The binder covers a surface of the circadian oscillating protein COP23 from Chamaesiphon where aromatic and aliphatic side chains lie among serines and charged, mostly basic, residues.

Target sequence: MNRLKLNARFIGLTVTLGSMLLPTFLHPVPIHALPKTTFACIKKGNDPVTVARRGDRVTSPMITWRDKSWGSYTPEKRCQIVSQRLTKAVASSGKLSSLDMTHGVVNSIPVVCYITQKGEKCNSENILFSLKASERGQEQKTIDELLNFSKLGSGSGSVRGGGTGPSTTPLTYGDAIENAFNRAAPDDIDDIK

Starting minibinder, 63 residues: DDDEEAKNFILKSYKKNLSKFSKSDSDEAKAFREFGKKEKAGKLTDDDYDDFFEVLLDFLFEQ

Structure prediction before any mutation:
Amino acid sequence: MNRLKLNARFIGLTVTLGSMLLPTFLHPVPIHALPKTTFACIKKGNDPVTVARRGDRVTSPMITWRDKSWGSYTPEKRCQIVSQRLTKAVASSGKLSSLDMTHGVVNSIPVVCYITQKGEKCNSENILFSLKASERGQEQKTIDELLNFSKLGSGSGSVRGGGTGPSTTPLTYGDAIENAFNRAAPDDIDDIK
Amino acid sequence: DDDEEAKNFILKSYKKNLSKFSKSDSDEAKAFREFGKKEKAGKLTDDDYDDFFEVLLDFLFEQ
């Protein structure tokens, strides 16, 4: 029963992109395979925003790019670059729940970077974006602000008074994105073609 | 110290890569020209270095 029809016509959509194709079984795209998570830069109102996409689901804005103080690198340009780096990060880890953020210094410049394993450090290959010199010492605040994008809002700080609120455990960036997919609404995708 | 080391790295990277952007109207080429103009005039600010490093990140490391 492992004999798939070698239907080159079904693979024809992909043949133009690859010349190192094994039999169609290497591309057994399960027609209902779990879609990969990617990140895209879209417009919401006047703001470029980074969103995550999985199949036909799109999160609310995860990062809103408004800082115009980066000279020739406009908010749109930074949105595009960081969204591409996040897509590469998830692709290399293979799963979203392994994605997190940390900060460090590369060539004496403060940066925010992605990690896919605990204990990884910032290096020239995992930088998401740099910070201004005036932001030294505020890197963790920047990461915390990035975690506050969820539609459920932040965890609202400590829970007092007896009820158990939403998750009180700090989420990885990947966990926060996963939660956002669970709340995604179709009307958030009208800006995506 | 750390700020001076960062600025020295940025200046060195600018000089090393300047010729790669001499011909185009890309955002990167505009950034190189703007940084270079301020460098020659002695008018680089801390923000100019920070802004230019973001440009360097985009092209120095394989995407």

At the start, binder helix 1 rests against target N107, S108 and I109 and reaches R136. Helix 2 meets target Y73 and K77, while helix 3 makes most of the interface, covering target W70, Y73, I127, S130 and K132. All structures and outcomes here are computational estimates, and none has been measured. Each mutant is built from the best design so far and compared with it, and every replacement is in the binder.

## Mutant 1

Problem: What do D2E/L57R do to the starting design?

Solution: The mutant is inferior by the score and is dropped. Binder D2 only grazes target S108 and R136, whereas L57 in helix 3 lies against target I127. The mutant cannot be placed reliably, but putting a charge at that hydrophobic contact is the likelier cause.

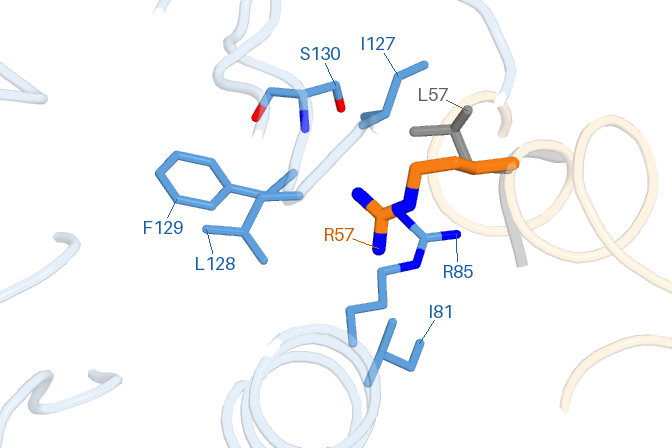
L57R near target I127, F129 and S130, with the old side chain gray, the new one orange and target residues blue. In every panel, a dashed line is a polar contact in that particular model; the text goes by what most predictions agree on, which may be fewer bonds.

## Mutant 2

Problem: How does the pair D2E/D51E fare?

Solution: It is superior by the score, and both replacements carry forward. Binder D51 touches target W70, hydrogen-bonds to the G71 backbone and pairs with K132. The longer E51 rests on W70 and G71, while binder E2 makes no lasting contact. Binder F61 gains target I127, and binder D47 loses its salt bridge to target K132. Since D2E appears in both mutants, suspicion for the earlier setback falls further on L57R.

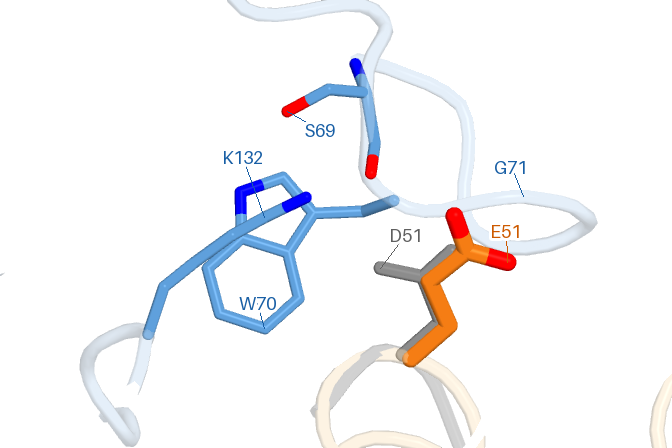
D51E beside target W70, G71 and K132.

## Mutant 3

Problem: What follows from A31Q/F61D?

Solution: Superior by the score, this becomes the best design so far. In binder helix 2, Q31 hydrogen-bonds to target S72, which alanine only brushes. In helix 3, D61 trades the ring's contacts with target S124 and I127 for a salt bridge to R85. Elsewhere, binder D47 regains target K132, while binder E28 loses target Y73 and K77 and binder E54 loses target R78. The new polar pairings may outweigh those losses.

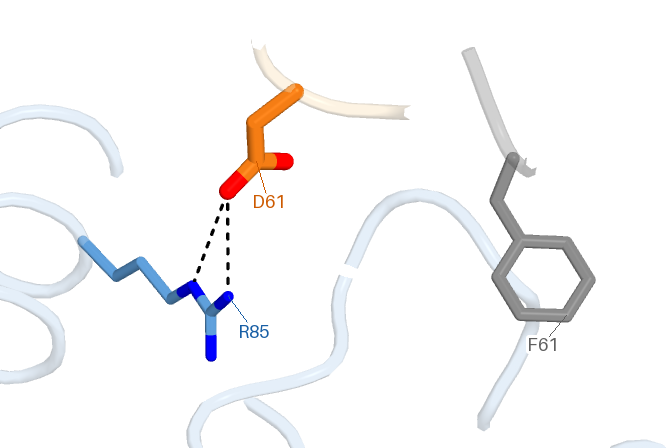
F61D with target R85, the old binder laid onto the new pose.

## Mutant 4

Problem: Where do E2Y/E51K leave the design?

Solution: Far inferior by the score, so neither is kept. In the best design so far, binder E2 forms a salt bridge with target R136, and binder E51 hydrogen-bonds to target S72. The mutant has no trustworthy placement. Removing two acids and adding a lysine plausibly suits this basic surface poorly.

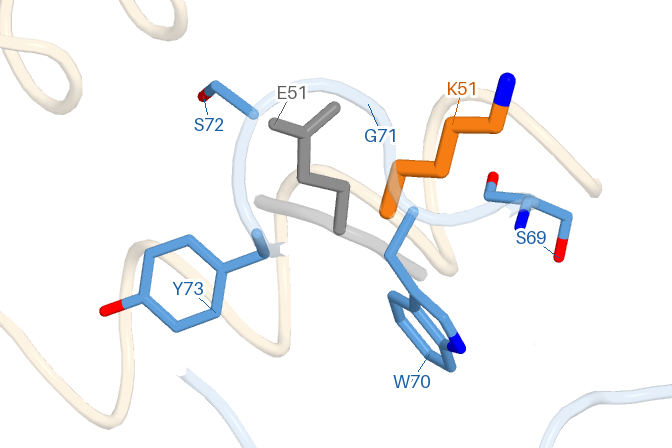
E51K beside the target loop from S69 to Y73.

## Mutant 5

Problem: What happens with the shorter side chains of E51T/E54D?

Solution: The result is far inferior by the score and is discarded. Binder E54 lies against target W70 and Y73 and hydrogen-bonds to both the side chain and backbone of S130. Aspartate keeps the charge but may lack the reach, and threonine at binder position 51 may miss target S72. The predicted complex is too uncertain to confirm either idea.

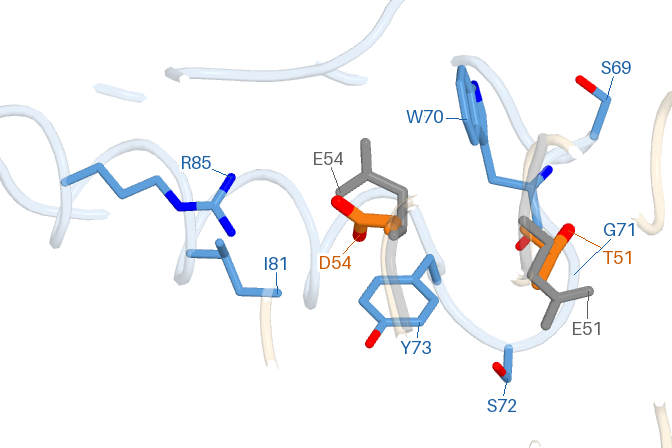
E51T/E54D near target W70, S72 and Y73, the mutant laid onto the earlier design's pose.

## Mutant 6

Problem: How does the design respond to E5K/E51A?

Solution: It is about level by the score, and the mutant is not adopted. Binder A51 still touches target W70 but gives up the hydrogen bonds to S72, which suggests they are dispensable here. Binder K5 only skims target S108, and binder E2 takes over that hydrogen bond from E5 while losing its salt bridge to target R136.

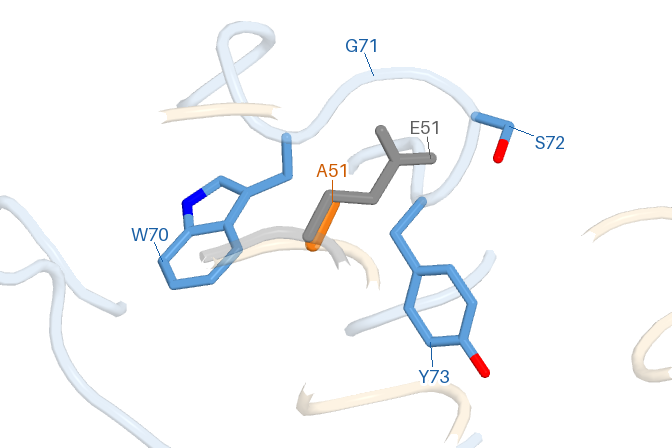
E51A with target W70, G71, S72 and Y73.

## Mutant 7

Problem: What is the effect of E2I/F53L?

Solution: By the score the pair is far inferior, and it is set aside. Binder F53 sits against target I109 and S130, and binder E2 engages target R136. Leucine may fill the ring's space poorly, and isoleucine cannot form a salt bridge. With no dependable model of the complex, the blame cannot be divided.

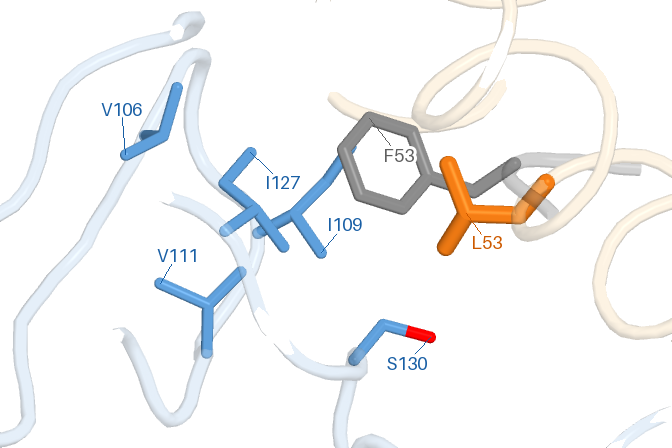
F53L among target I109, V111, I127 and S130.

## Mutant 8

Problem: What comes of E5K/Q31N?

Solution: This mutant is superior by the score, and both replacements stay. Binder N31 keeps the hydrogen bond to target S72 with a shorter amide. As in mutant 6, binder E2 replaces E5 as the partner of target S108 and loses its salt bridge to R136. A less flexible side chain at position 31 may help, though the contacts do not clearly explain the gain.

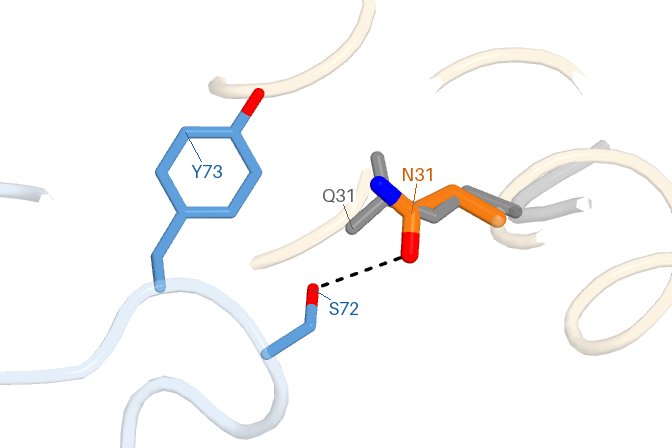
Q31N next to target S72 and Y73.

## Mutant 9

Problem: How do F9I/D47W/E54Q compare with the best design so far?

Solution: They are far inferior by the score and are not retained. Binder F9 covers target N107 and I109, binder D47 pairs with target K132, and binder E54 hydrogen-bonds to target S130. The mutant's position is unresolved. Losing a ring in helix 1 or either charge in helix 3 could be responsible.

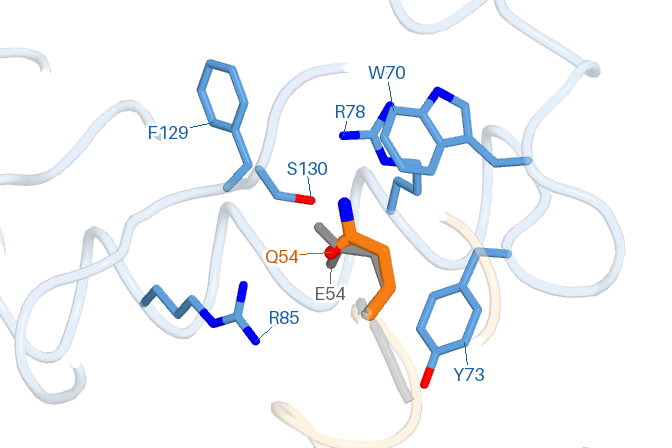
E54Q near target W70, Y73, R78 and S130, the mutant laid onto the earlier design's pose.

## Mutant 10

Problem: What do F53S/L57I do in helix 3?

Solution: They leave the design far inferior by the score, and both are rejected. Binder S53 still touches target I109 and adds a hydrogen bond to S130, binder I57 meets target I127 and S130, and binder E54 gains a salt bridge to target R78. These contacts alone do not explain the drop. Serine buries much less nonpolar surface than phenylalanine, which may matter more.

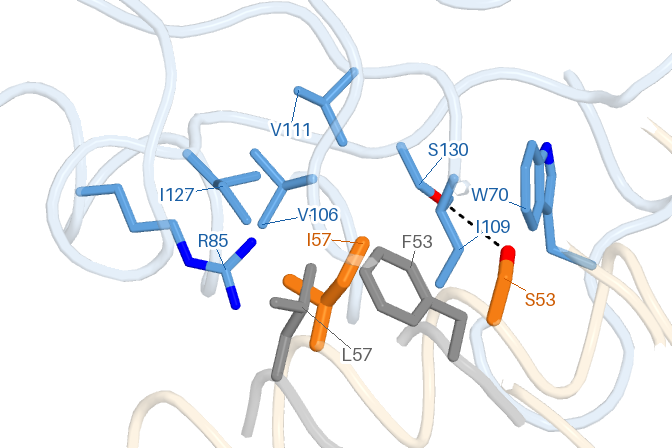
F53S/L57I facing target I109, V111, I127 and S130.

## Mutant 11

Problem: What results from F9D/E51S/D61R?

Solution: The combination is far inferior by the score and goes no further. Its arrangement on the target is uncertain, so only the old contacts offer clues. Binder R61 would put a positive charge where aspartate pairs with target R85, and binder D9 would bring an acid to hydrophobic target I109. Binder S51 also has less reach toward target S72.

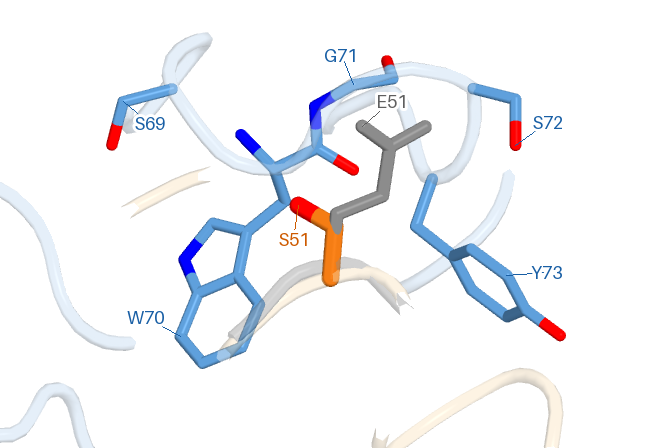
E51S by target W70, G71 and S72.

## Mutant 12

Problem: How does the pair F9Q/V55K turn out?

Solution: Far inferior by the score, it leaves the best design so far unchanged. Binder F9 lies on target N107 and I109, and binder V55 on the ring of target Y73. Both become polar, which probably weakens the predicted hydrophobic packing, although no reliable placement shows it.

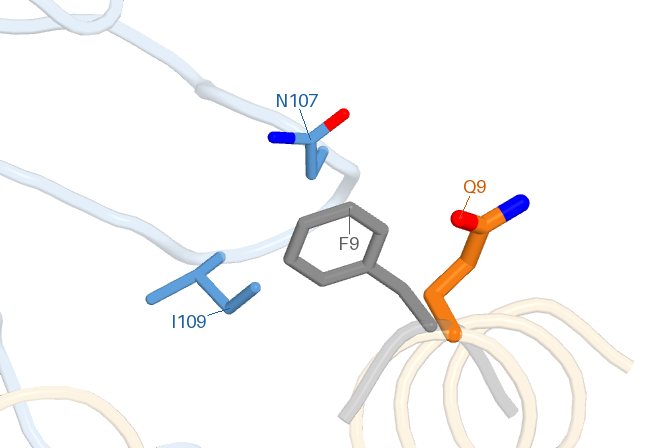
F9Q near target N107 and I109, the mutant laid onto the earlier design's pose.

## Mutant 13

Problem: What does L60K do on its own?

Solution: It is superior by the score and is carried forward. Binder L60, near the end of helix 3, has no consistent partner, whereas lysine forms a salt bridge with target E125. Binder E54 also recovers its bridge to target R78. The gain belongs to this replacement, probably because an idle position now complements an acid on a largely basic surface.

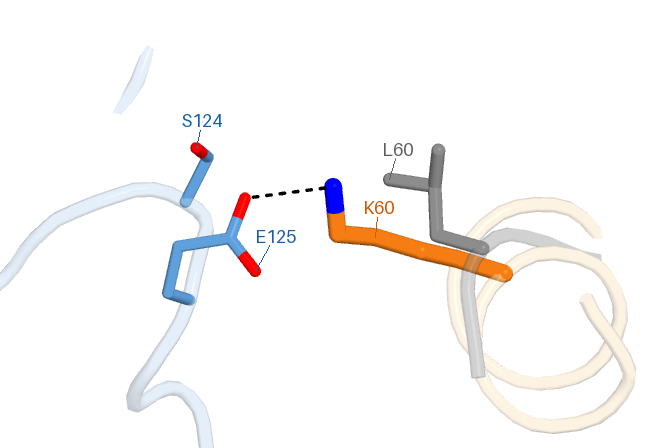
L60K beside target S124 and E125.

## Mutant 14

Problem: What if D61F restores the starting residue?

Solution: The reversal is inferior by the score, so aspartate stays. Binder F61 loses the salt bridge to target R85 and finds no stable contact in return. The bridges from binder E54 and K60 to target R78 and E125 also disappear. This isolates the value of D61 and suggests that it steadies neighbouring charge pairs.

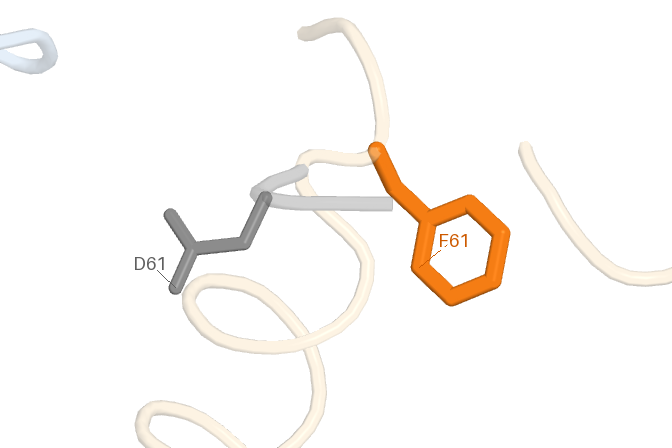
D61F, the old binder laid onto the new pose, with no target residue close enough to draw.

## Mutant 15

Problem: Where does the pair D50E/F53R land?

Solution: It is far inferior by the score and is abandoned. Binder E50 gains a salt bridge to target K132 but leaves W70. Binder R53 still touches target I109 and hydrogen-bonds to S130 and the L131 backbone. Meanwhile binder E54 loses target R78 and the S130 backbone, and binder E2 loses target R136. The new polar bonds seem a poor exchange for an aromatic ring and the surrounding contacts.

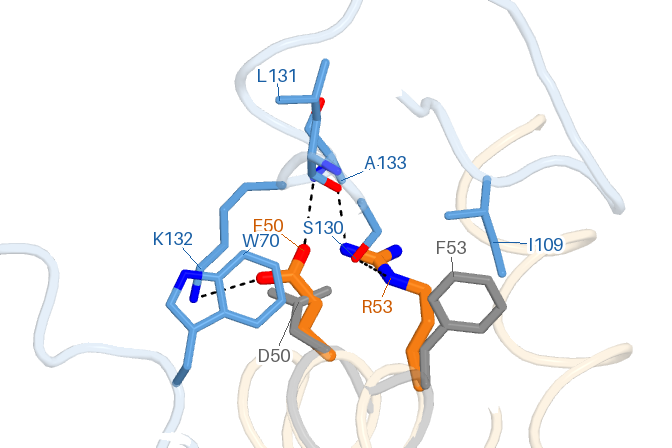
D50E/F53R near target W70, I109, S130 and K132, the old binder laid onto the new pose.

## Mutant 16

Problem: What changes with K5R/F9K/V55A?

Solution: The mutant is inferior by the score and is not kept. Binder R5, K9 and A55 meet the same target residues as their predecessors, namely S108 (faintly), N107 and Y73, and binder D50 gains a salt bridge to target K132. The contacts leave the decline unexplained, though reduced hydrophobic bulk at positions 9 and 55 could contribute.

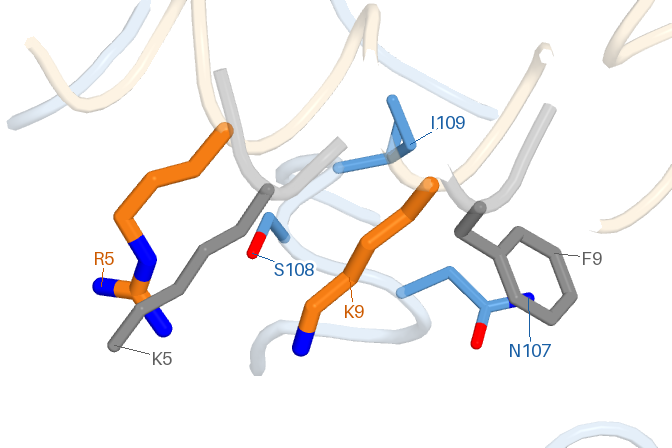
K5R/F9K alongside target N107, S108 and I109.

## Mutant 17

Problem: How do K15R/E28L/D58E perform?

Solution: They are superior by the score, and all three are adopted. Binder E58 keeps aspartate's packing and hydrogen bond with target Y73, and also reaches I81 and forms a salt bridge with K77. Binder L28 just brushes target Y73, and binder position 15 has no regular partner before or after. The longer acid is the most plausible contributor, but it is not tested alone.

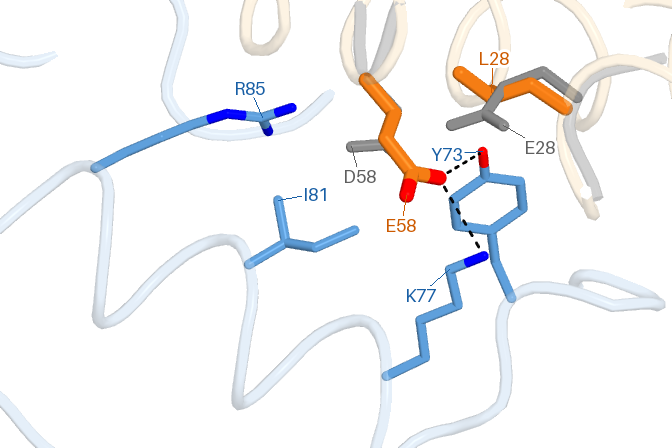
E28L/D58E near target Y73, K77 and I81.

## Mutant 18

Problem: What is the outcome of E2W/E51S?

Solution: The pair is inferior by the score and is dropped. Binder W2 lies on target I109 and A133 in place of glutamate's partners, S108 and R136. Binder F9 gains target I109, but binder I10 loses it, and binder D3 loses its bridge to target R136. Binder S51 hydrogen-bonds to the target W70 backbone instead of S72. Since a small residue at position 51 is tolerated in mutant 6, tryptophan disturbing helix 1 may be the larger cost.

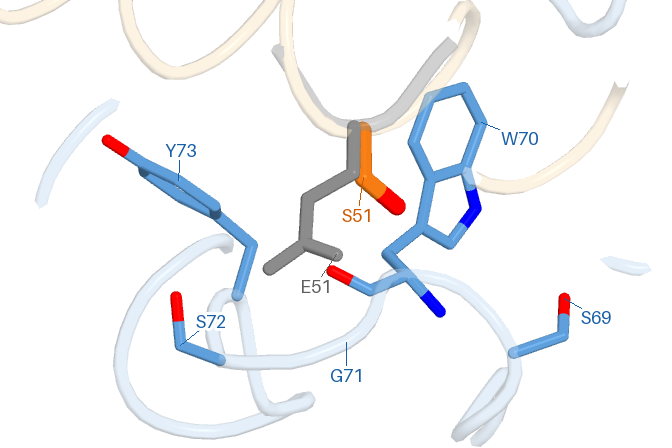
E51S against target residues S69 to Y73.

## The resulting design

The overall best is mutant 17, which is far superior to the start by the score and has a confidently predicted interface. It carries D2E/E5K/K15R/E28L/A31N/D51E/D58E/L60K/F61D.

Final sequence: DEDEKAKNFILKSYRKNLSKFSKSDSDLAKNFREFGKKEKAGKLTDDDYDEFFEVLLEFKDEQ

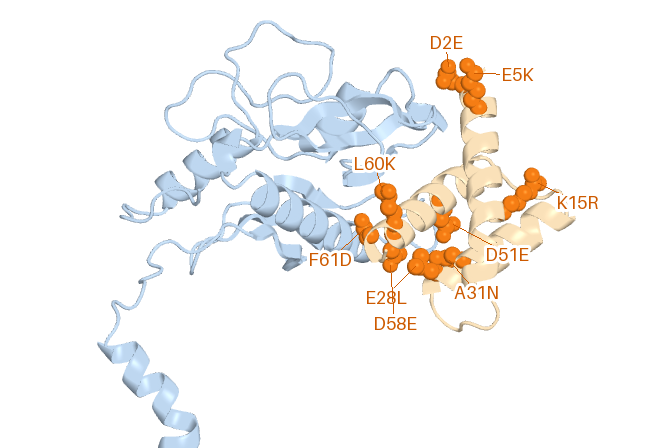
The whole final complex, with the target pale blue, the binder pale orange and side chains that differ from the start as orange spheres.

## What this target wants

The predictions favor a hydrophobic centre on binder helix 3, with F53 against target I109 and I127, L57 against target I127, and V55 against target Y73. Among them, binder E54 spans target W70, Y73 and S130. In helix 1, nonpolar A6, F9 and I10 cover target N107 to I109. Evidence for these preferences comes from contacts and combined replacements, so individual shares remain uncertain.

Around that centre, the predictions favor matched charges: acids at binder positions 3, 47, 58 and 61 for target R136, K132, K77 and R85 respectively, and lysine at 60 for target E125. Single replacements support K60 and D61 directly. Binder E2, N31, D50 and E51 add hydrogen bonds to the target's loops, although position 51 appears to accept alanine.

The predictions disfavor mutants that replace the binder's rings at 9 or 53, shorten or neutralize E54, put charges at 55 or 57, or remove the acid at 61. In these models, extra hydrogen bonds do not make up for lost hydrophobic bulk at the centre.